Designing a minibinder for a Piscirickettsiaceae FAD/FMN-containing dehydrogenase

The surface this binder covers on the FAD/FMN-containing dehydrogenase from Piscirickettsiaceae is a patchwork of helix, strand and loop. It includes a hydrophobic stretch, with methionine, proline, isoleucine, leucine and phenylalanine side chains, as well as lysines and acidic residues. The binder is a helical miniprotein of 63 residues.

Target sequence: MTFVKTGLAIMALSLSSFLAQAQTLTGQTFQDQFEQPLAYSSETKWVLLSSEKAAGKLVKESLDALNLTDLAAKNGLYIADVSAMPGLITKLFAVPKMRDYAFKMAVVNDEQGLVGWPKQADKVSAIQVNNLDVIAVEYFDSADMLQAWIKAQIGE

Starting binder: DENEIKYEIFKKVAAEFEEKAKKGELNKKQKKALKKMVKILDTGATNDEAIDELTDNAITLFW

Here is the predicted structure of the unmutated complex.
């Protein structure tokens, strides 16, 4: 009896720790650089978020170095928060460059679309998720470290 | 001509940011990007290479 109660208490503490650490990022469908749907859903396991040009450049360089083109096939998603750019500038100049990238990415123009998403200035947010719940967040400004993190997510 | 249209837009963007610079409203990255844009715009070049460089620096001004 005592060992069963102890085992249940440990399992309950583990569940409580998991629930206490959980943040939920609401599932939603973004538009990619081709104005096609790109979902953040219960199938998503990892997300990269850039909110500034330096972070966006770091993601592009890292994905290109890894030759990773189909993030969704690896349960990944890249989101660029470009809400700081006027919509006309984004459409005329930024989006055409993004269309030349080897990968699809969500292009978020609306500052309300990513409220509560974890960010740090000049860093890539690297977010592990399960069923929309945030498991872990890390922030990178190094290509080597970001690439190592991405490799861990895709089992390479 | 698409490149000539883009060139004229870049001239307007540069002029707007030159006014911001006079007011002390630009950071170091923006000042550097603006300086590069003005230099290219002063040449009058509208070839693809010039437009690509103007585009890169214009994005730096906003993002």
């Amino acid at each position: 009896m005592t060992f069963v109660k102890t085992g249940l208490a440990i399992m309950a503490l583990s569940l409580s720790s998991f629930l206490a650490q959980a943040q939920t990022l609401t599932g939603q469908t973004f538009q990619d650089q081709f104005e096609q749907p790109l979902a953040y859903s219960s199938e998503t396991k990892w997300v990269l978020l850039s909110s500034e040009k330096a972070a966006g450049k770091l993601v592009k360089e890292s994905l290109d170095a890894l030759n990773l083109t189909d993030l969704a096939a690896k349960n990944g998603l890249y989101i660029a928060d470009v809400s700081a750019m006027p919509g006309l500038i984004t459409k005329l100049f930024a989006v055409p460059k993004m269309r030349d990238y080897a990968f699809k990415m969500a292009v978020v123009n609306d500052e309300q679309g990513l409220v509560g998403w974890p960010k740090q200035a000049d860093k890539v947010s690297a977010i592990q998720v399960n069923n929309l719940d945030v498991i872990a967040v890390e922030y990178f400004d190094s290509a080597d470290m970001l690439q190592a993190w991405i490799k861990a997510q895709i089992g390479e | 001509d698409e490149n000539e249209i883009k060139y004229e837009i870049f001239k307007k963007v540069a002029a707007e940011f030159e006014e911001k610079a006079k007011k002390g409203e630009l950071n170091k990255k923006q000042k550097k990007a603006l300086k590069k844009m003005v230099k290219i715009l002063d040449t009058g070049a509208t070839n693809d290479e010039a437009i690509d460089e103007l585009t890169d620096n214009a994005i730096t001004l906003f993002w």

All the structures and outcomes here are computed rather than measured, so real binding may differ. Each candidate is made from the best design so far and compared with it, beginning with the starting binder.

1. Trp63Gln changes the binder's last residue. The tryptophan lies against target residues Ser51 to Lys53, Ala80 to Val82 and Met85, and hydrogen bonds to the backbone of Ser51, Lys53 and Asp81. The prediction classes this mutant as strongly affinity-reducing. The binder has no reliable placement, probably because glutamine cannot fill the space of the broad indole ring. Trp63 stays.

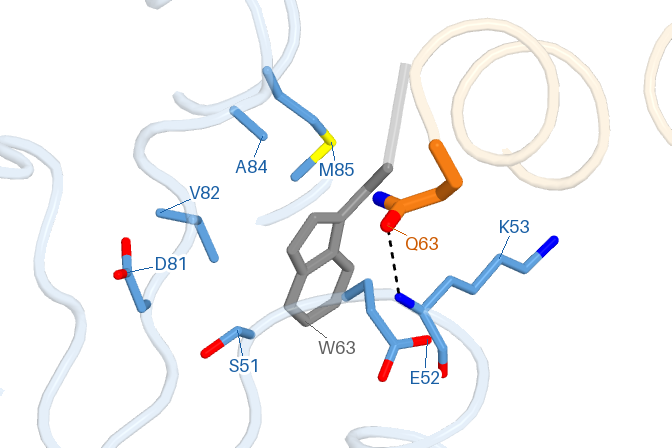
Trp63Gln, with the old side chain in gray, the new one in orange and target residues in blue, including Ser51, Lys53, Asp81 and Met85. In every panel, a dashed line is a polar contact in that particular model; the description keeps to bonds found in a majority of the models.

2. Phe62Gly changes a residue in the binder's third helix that rests on the target's Met85, Pro86 and Ile89. The expected effect on affinity is severely detrimental, and no convincing complex emerges. Glycine removes the hydrophobic contact and tends to loosen helices, and either could be responsible. Phe62 is kept.

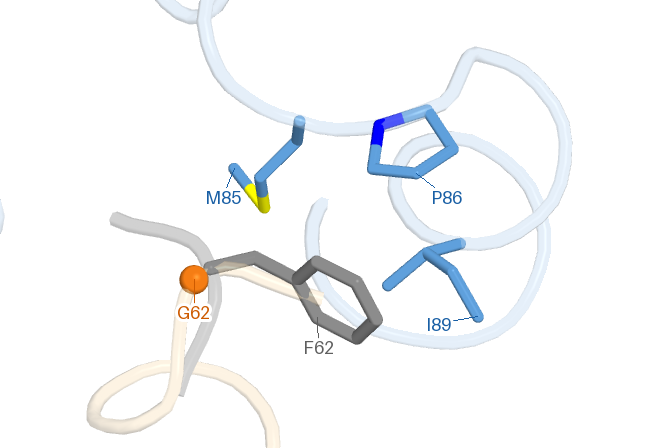
Phe62Gly, laid onto the earlier design's pose, with target Met85, Pro86 and Ile89.

3. Ile9Arg replaces a first-helix residue that touches the target's Phe93. If it is introduced, the predicted verdict for binding is major impairment. The binding position becomes uncertain, plausibly because a long, charged side chain is a poor substitute for a compact, oily one beside this ring. Ile9 remains.

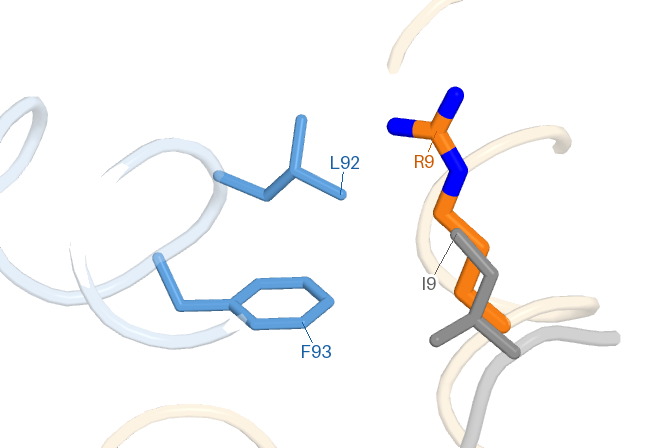
Ile9Arg beside target Leu92 and Phe93.

4. Ile59Val and Phe62Leu come together in the third helix. Ile59 contacts the target's Lys53, Met85 and Ala94, while Phe62 covers Met85, Pro86 and Ile89. The double mutant is predicted to be sharply affinity-reducing and is set aside. It has no dependable pose. Both changes trim hydrophobic bulk, but this candidate alone cannot separate their effects.

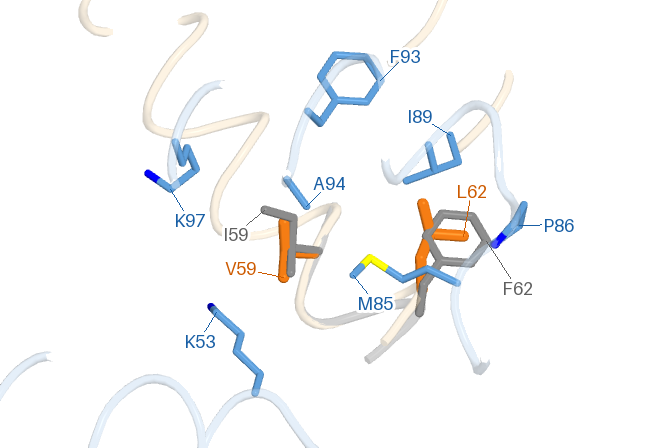
Ile59Val and Phe62Leu, laid onto the earlier design's pose, with target residues including Lys53, Met85, Ile89 and Ala94.

5. Phe62Leu now appears alone, replacing the ring that lies on the target's Met85, Pro86 and Ile89. Its modelled effect on affinity is highly detrimental, again without a trustworthy pose. Leucine is hydrophobic and comfortable in a helix, so this result and the glycine one suggest that the site needs the size or flat face of the ring. Phe62 stays.

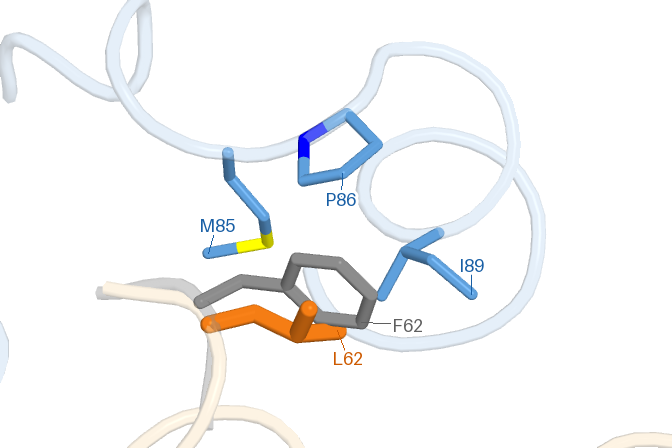
Phe62Leu with target Met85, Pro86 and Ile89.

6. Ile59Val alone shortens the side chain that meets the target's Lys53, Met85 and Ala94. With this change, the computed verdict for binding is impairment, though less severe than with Phe62Leu. The model cannot place the binder with confidence. Valine is just one carbon smaller, which suggests that a close fit matters here, and Ile59 is retained.

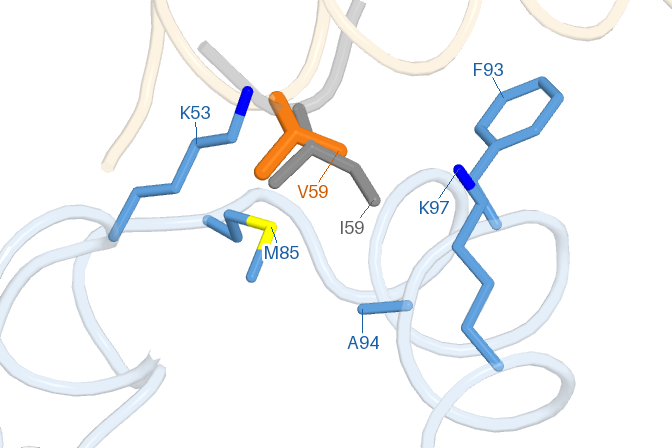
Ile59Val among target Lys53, Met85, Phe93, Ala94 and Lys97.

7. Thr60Glu changes a third-helix residue that hydrogen bonds to the target's Lys53. The prediction classes it as affinity-enhancing, and it becomes the best design so far. Glu60 rests against Lys53, while the backbone hydrogen bond between that lysine and binder Trp63 disappears. A negative charge near the lysine may help, although no salt bridge is seen between them, and glutamate also suits a helix better than threonine.

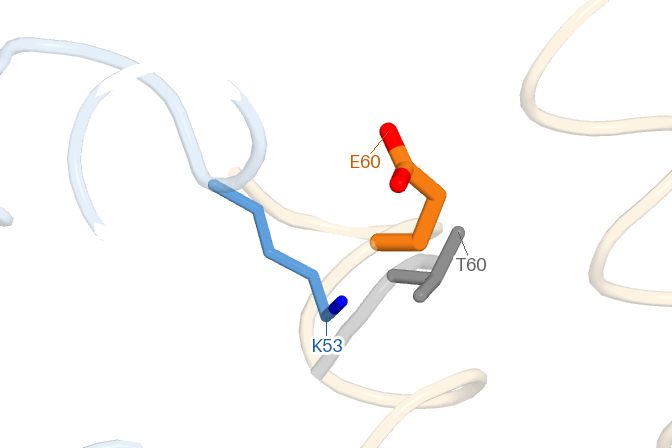
Thr60Glu next to target Lys53.

8. Asp56Arg reverses a charge on the third helix. The aspartate pairs with the target's Lys53 in the starting binder and with Lys97 in the best design so far. The predicted effect on affinity is strongly detrimental, and no clear docking arrangement remains. Arginine probably trades a salt bridge for repulsion from these lysines. Asp56 is kept.

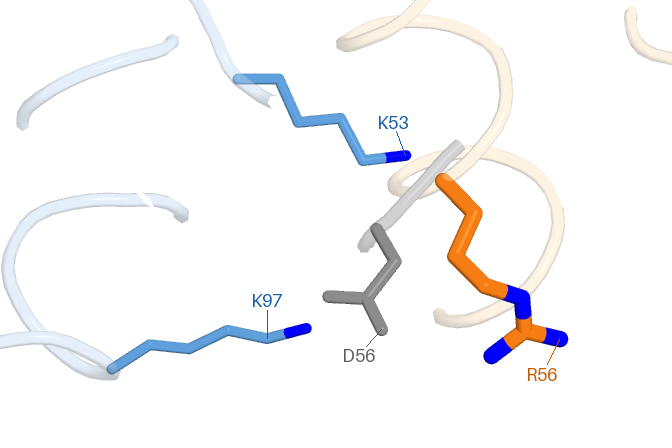
Asp56Arg with target Lys53 and Lys97.

9. Thr55Ser removes a methyl group from a third-helix residue touching the target's Phe93 and Lys97. If it is made, the expected verdict for binding is essentially no change. Ser55 still touches Phe93, and binder Ile59 picks up a contact with Lys97, so the methyl seems dispensable. The best design so far keeps its threonine.

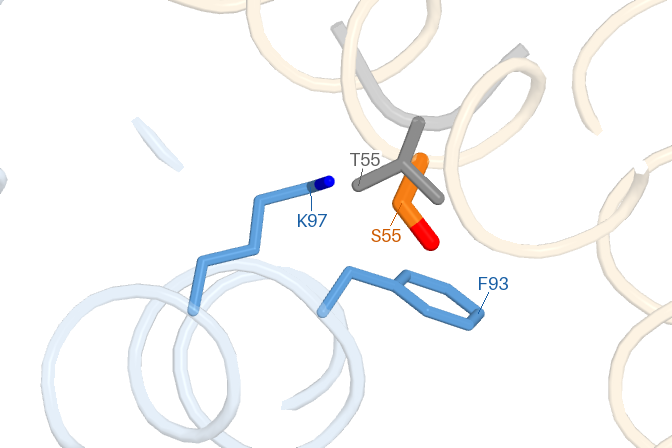
Thr55Ser with target Phe93 and Lys97.

10. Phe10Leu replaces a first-helix ring that leans on the target's Phe93. This mutant is predicted to be strongly affinity-enhancing and is carried forward. Leu10 touches the same residue, and binder Trp63 regains its backbone hydrogen bond with target Lys53. The smaller side chain may let the binder seat better, though the contacts do not fully explain so large a gain.

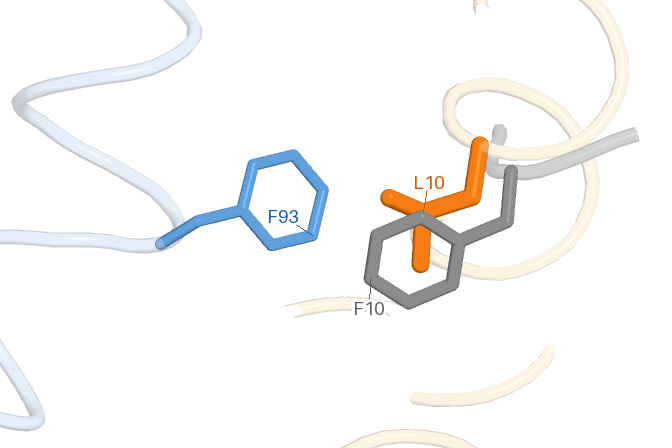
Phe10Leu against target Phe93.

11. Trp63Gln is tried in a binder that now carries Leu10 and Glu60. The tryptophan has its original contacts and also touches the target's Gly56. The computed effect on affinity is heavily detrimental. Gln63 touches target Glu52 and Lys53 and hydrogen bonds to the Lys53 backbone, while binder Asp56 switches from Lys53 to Lys97. Losing the contacts with Ser51, Ala80 to Val82 and Met85 is the likely cost, and Trp63 stays.

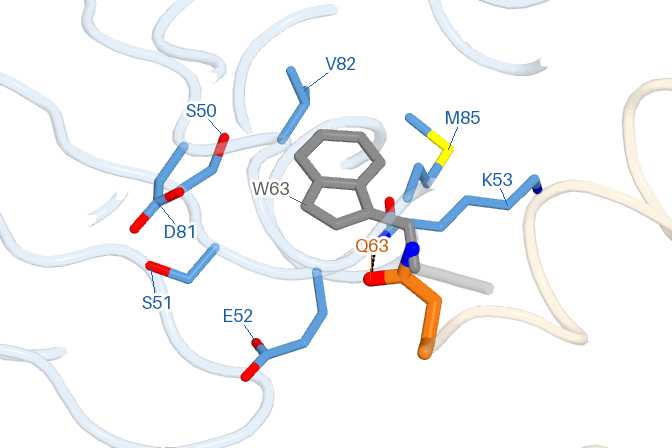
Trp63Gln with target residues including Ser51, Glu52, Lys53, Asp81 and Met85.

12. Asn47Asp adds a negative charge in a binder loop, at a position with no lasting target contact. With it in place, binding is predicted to be about the same. The aspartate makes no steady contact either, so it is probably too distant to matter. The change is not kept.

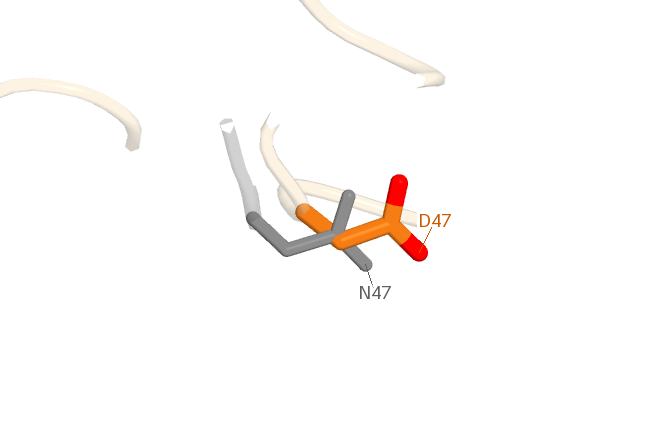
Asn47Asp, with no target residue near enough to be drawn.

13. Lys6Tyr in the first helix is paired with Thr55Ser in the third. Both old residues touch the target's Phe93. The prediction classes the pair as affinity-enhancing, and both changes are carried forward. Tyr6 reaches target Leu92 as well as Phe93, while Ser55 touches Phe93 and hydrogen bonds to Lys97. Binder Asp52 gains a backbone hydrogen bond to Lys97, and binder Ile59 now meets Phe93 and Lys97. Thr55Ser was neutral in an earlier design, which hints that the tyrosine's wider hydrophobic coverage helps, but Lys6Tyr is not tested alone and the two may cooperate.

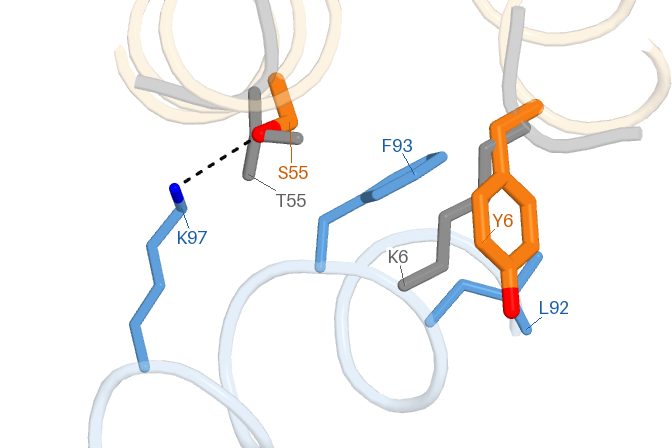
Lys6Tyr and Thr55Ser with target Leu92, Phe93 and Lys97.

14. Lys29Tyr replaces a second-helix lysine that forms a salt bridge with the target's Asp122. The expected effect on affinity is detrimental. Tyr29 finds no steady partner. Elsewhere in the binder, Tyr6 loses target Leu92, Asp56 moves from target Lys53 to Lys97, and Trp63 loses its backbone bond to Lys53. The charge pair may help hold the whole binder in position, and Lys29 stays.

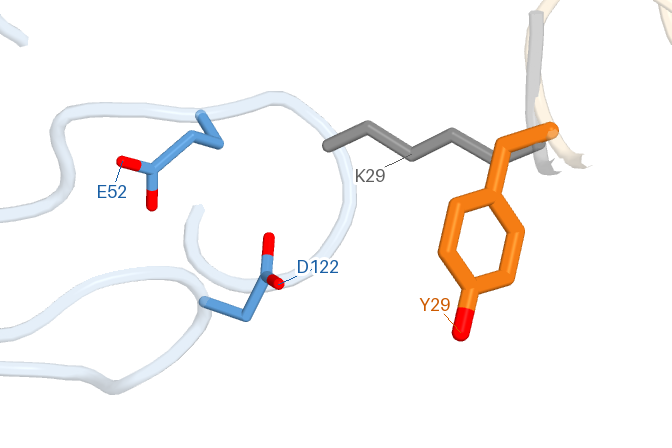
Lys29Tyr with target Glu52 and Asp122.

15. Leu10Phe and Ser55Ile enlarge two binder residues that touch the target's Phe93, with the serine also hydrogen bonding to Lys97. If both are introduced, the modelled verdict for binding is severe impairment, and neither is kept. No reliable pose is found. Restoring Phe10 undoes the change from candidate 10 and probably contributes. Isoleucine cannot make serine's side-chain hydrogen bond, but its share of the loss is unknown.

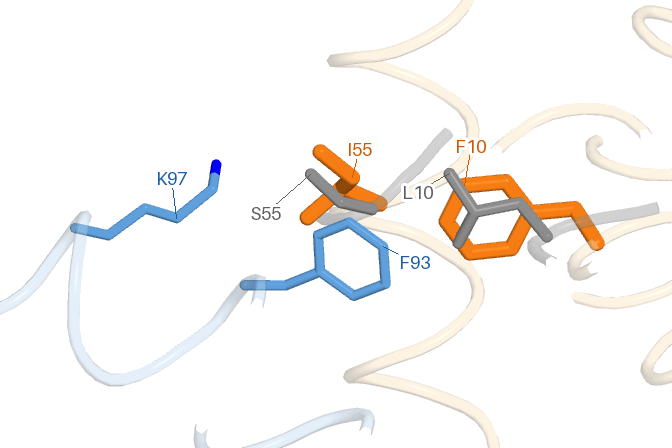
Leu10Phe and Ser55Ile with target Phe93 and Lys97.

16. Val13Met lengthens a first-helix residue that only grazes the target's Ile89. The mutant is predicted to be strongly affinity-reducing, so Val13 stays. Met13 does settle against Ile89, and the contacts alone do not explain the loss. The longer side chain may crowd the interface or the binder's own helices.

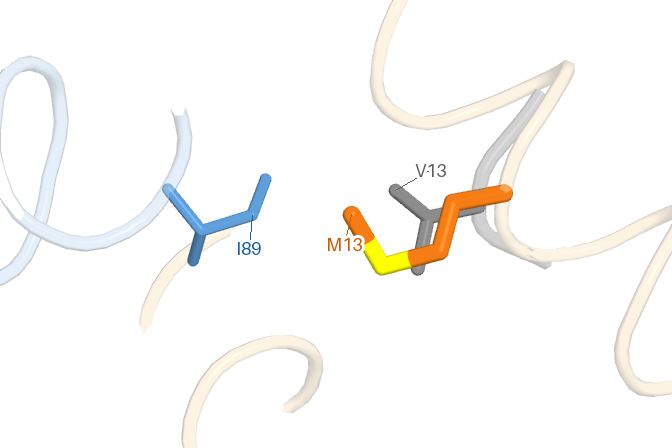
Val13Met beside target Ile89.

17. Val13Trp puts a large ring in place of the same valine at the edge of the target's Ile89. The predicted effect on affinity is very detrimental, and the change is dropped. Trp13 reaches target Pro86 as well as Ile89. Both larger residues add contact yet fare much worse, which suggests that this position has little room for bulk.

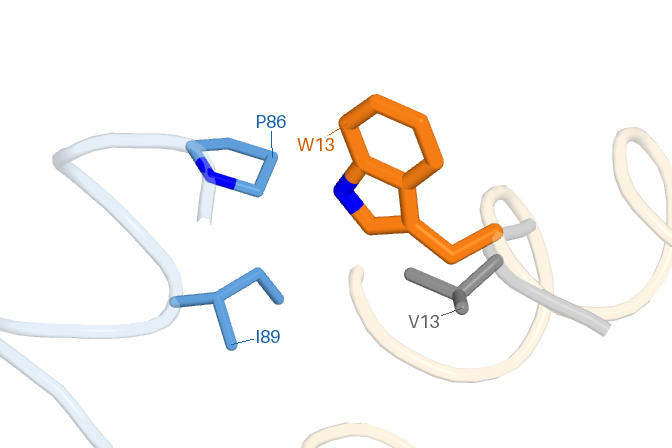
Val13Trp with target Pro86 and Ile89.

The best design overall is candidate 13, which carries Lys6Tyr, Phe10Leu, Thr55Ser and Thr60Glu. It is predicted to bind far better than the starting binder, and its interface is modelled with confidence.

Final binder: DENEIYYEILKKVAAEFEEKAKKGELNKKQKKALKKMVKILDTGATNDEAIDELSDNAIELFW

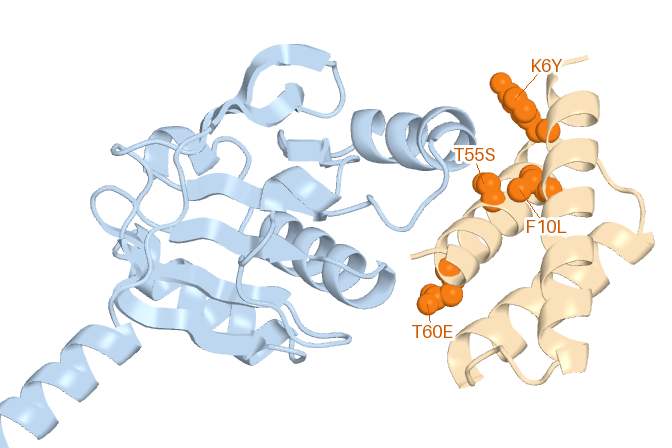
The whole final complex, with the target in pale blue, the binder in pale orange and the side chains that differ from the start as orange spheres.

For this target, the predictions favor large hydrophobic side chains at the binder's C-terminal end. Trp63 combines broad packing with hydrogen bonds to the target's backbone, Phe62 covers target Met85, Pro86 and Ile89, and Ile59 fits among Lys53, Met85, Phe93, Ala94 and Lys97. Around the target's Phe93, they favor aliphatic residues at binder positions 9 and 10, along with the pairing of Tyr6 and Ser55.

They also favor complementary charges, with the binder's acidic Asp56 and Glu60 near the target's lysines and its Lys29 opposite target Asp122. The changes to avoid in the binder, as modelled, are shrinking positions 59, 62 or 63, putting arginine at 9 or 56, giving up the salt bridge at 29, returning to phenylalanine at 10 and adding bulk at 13.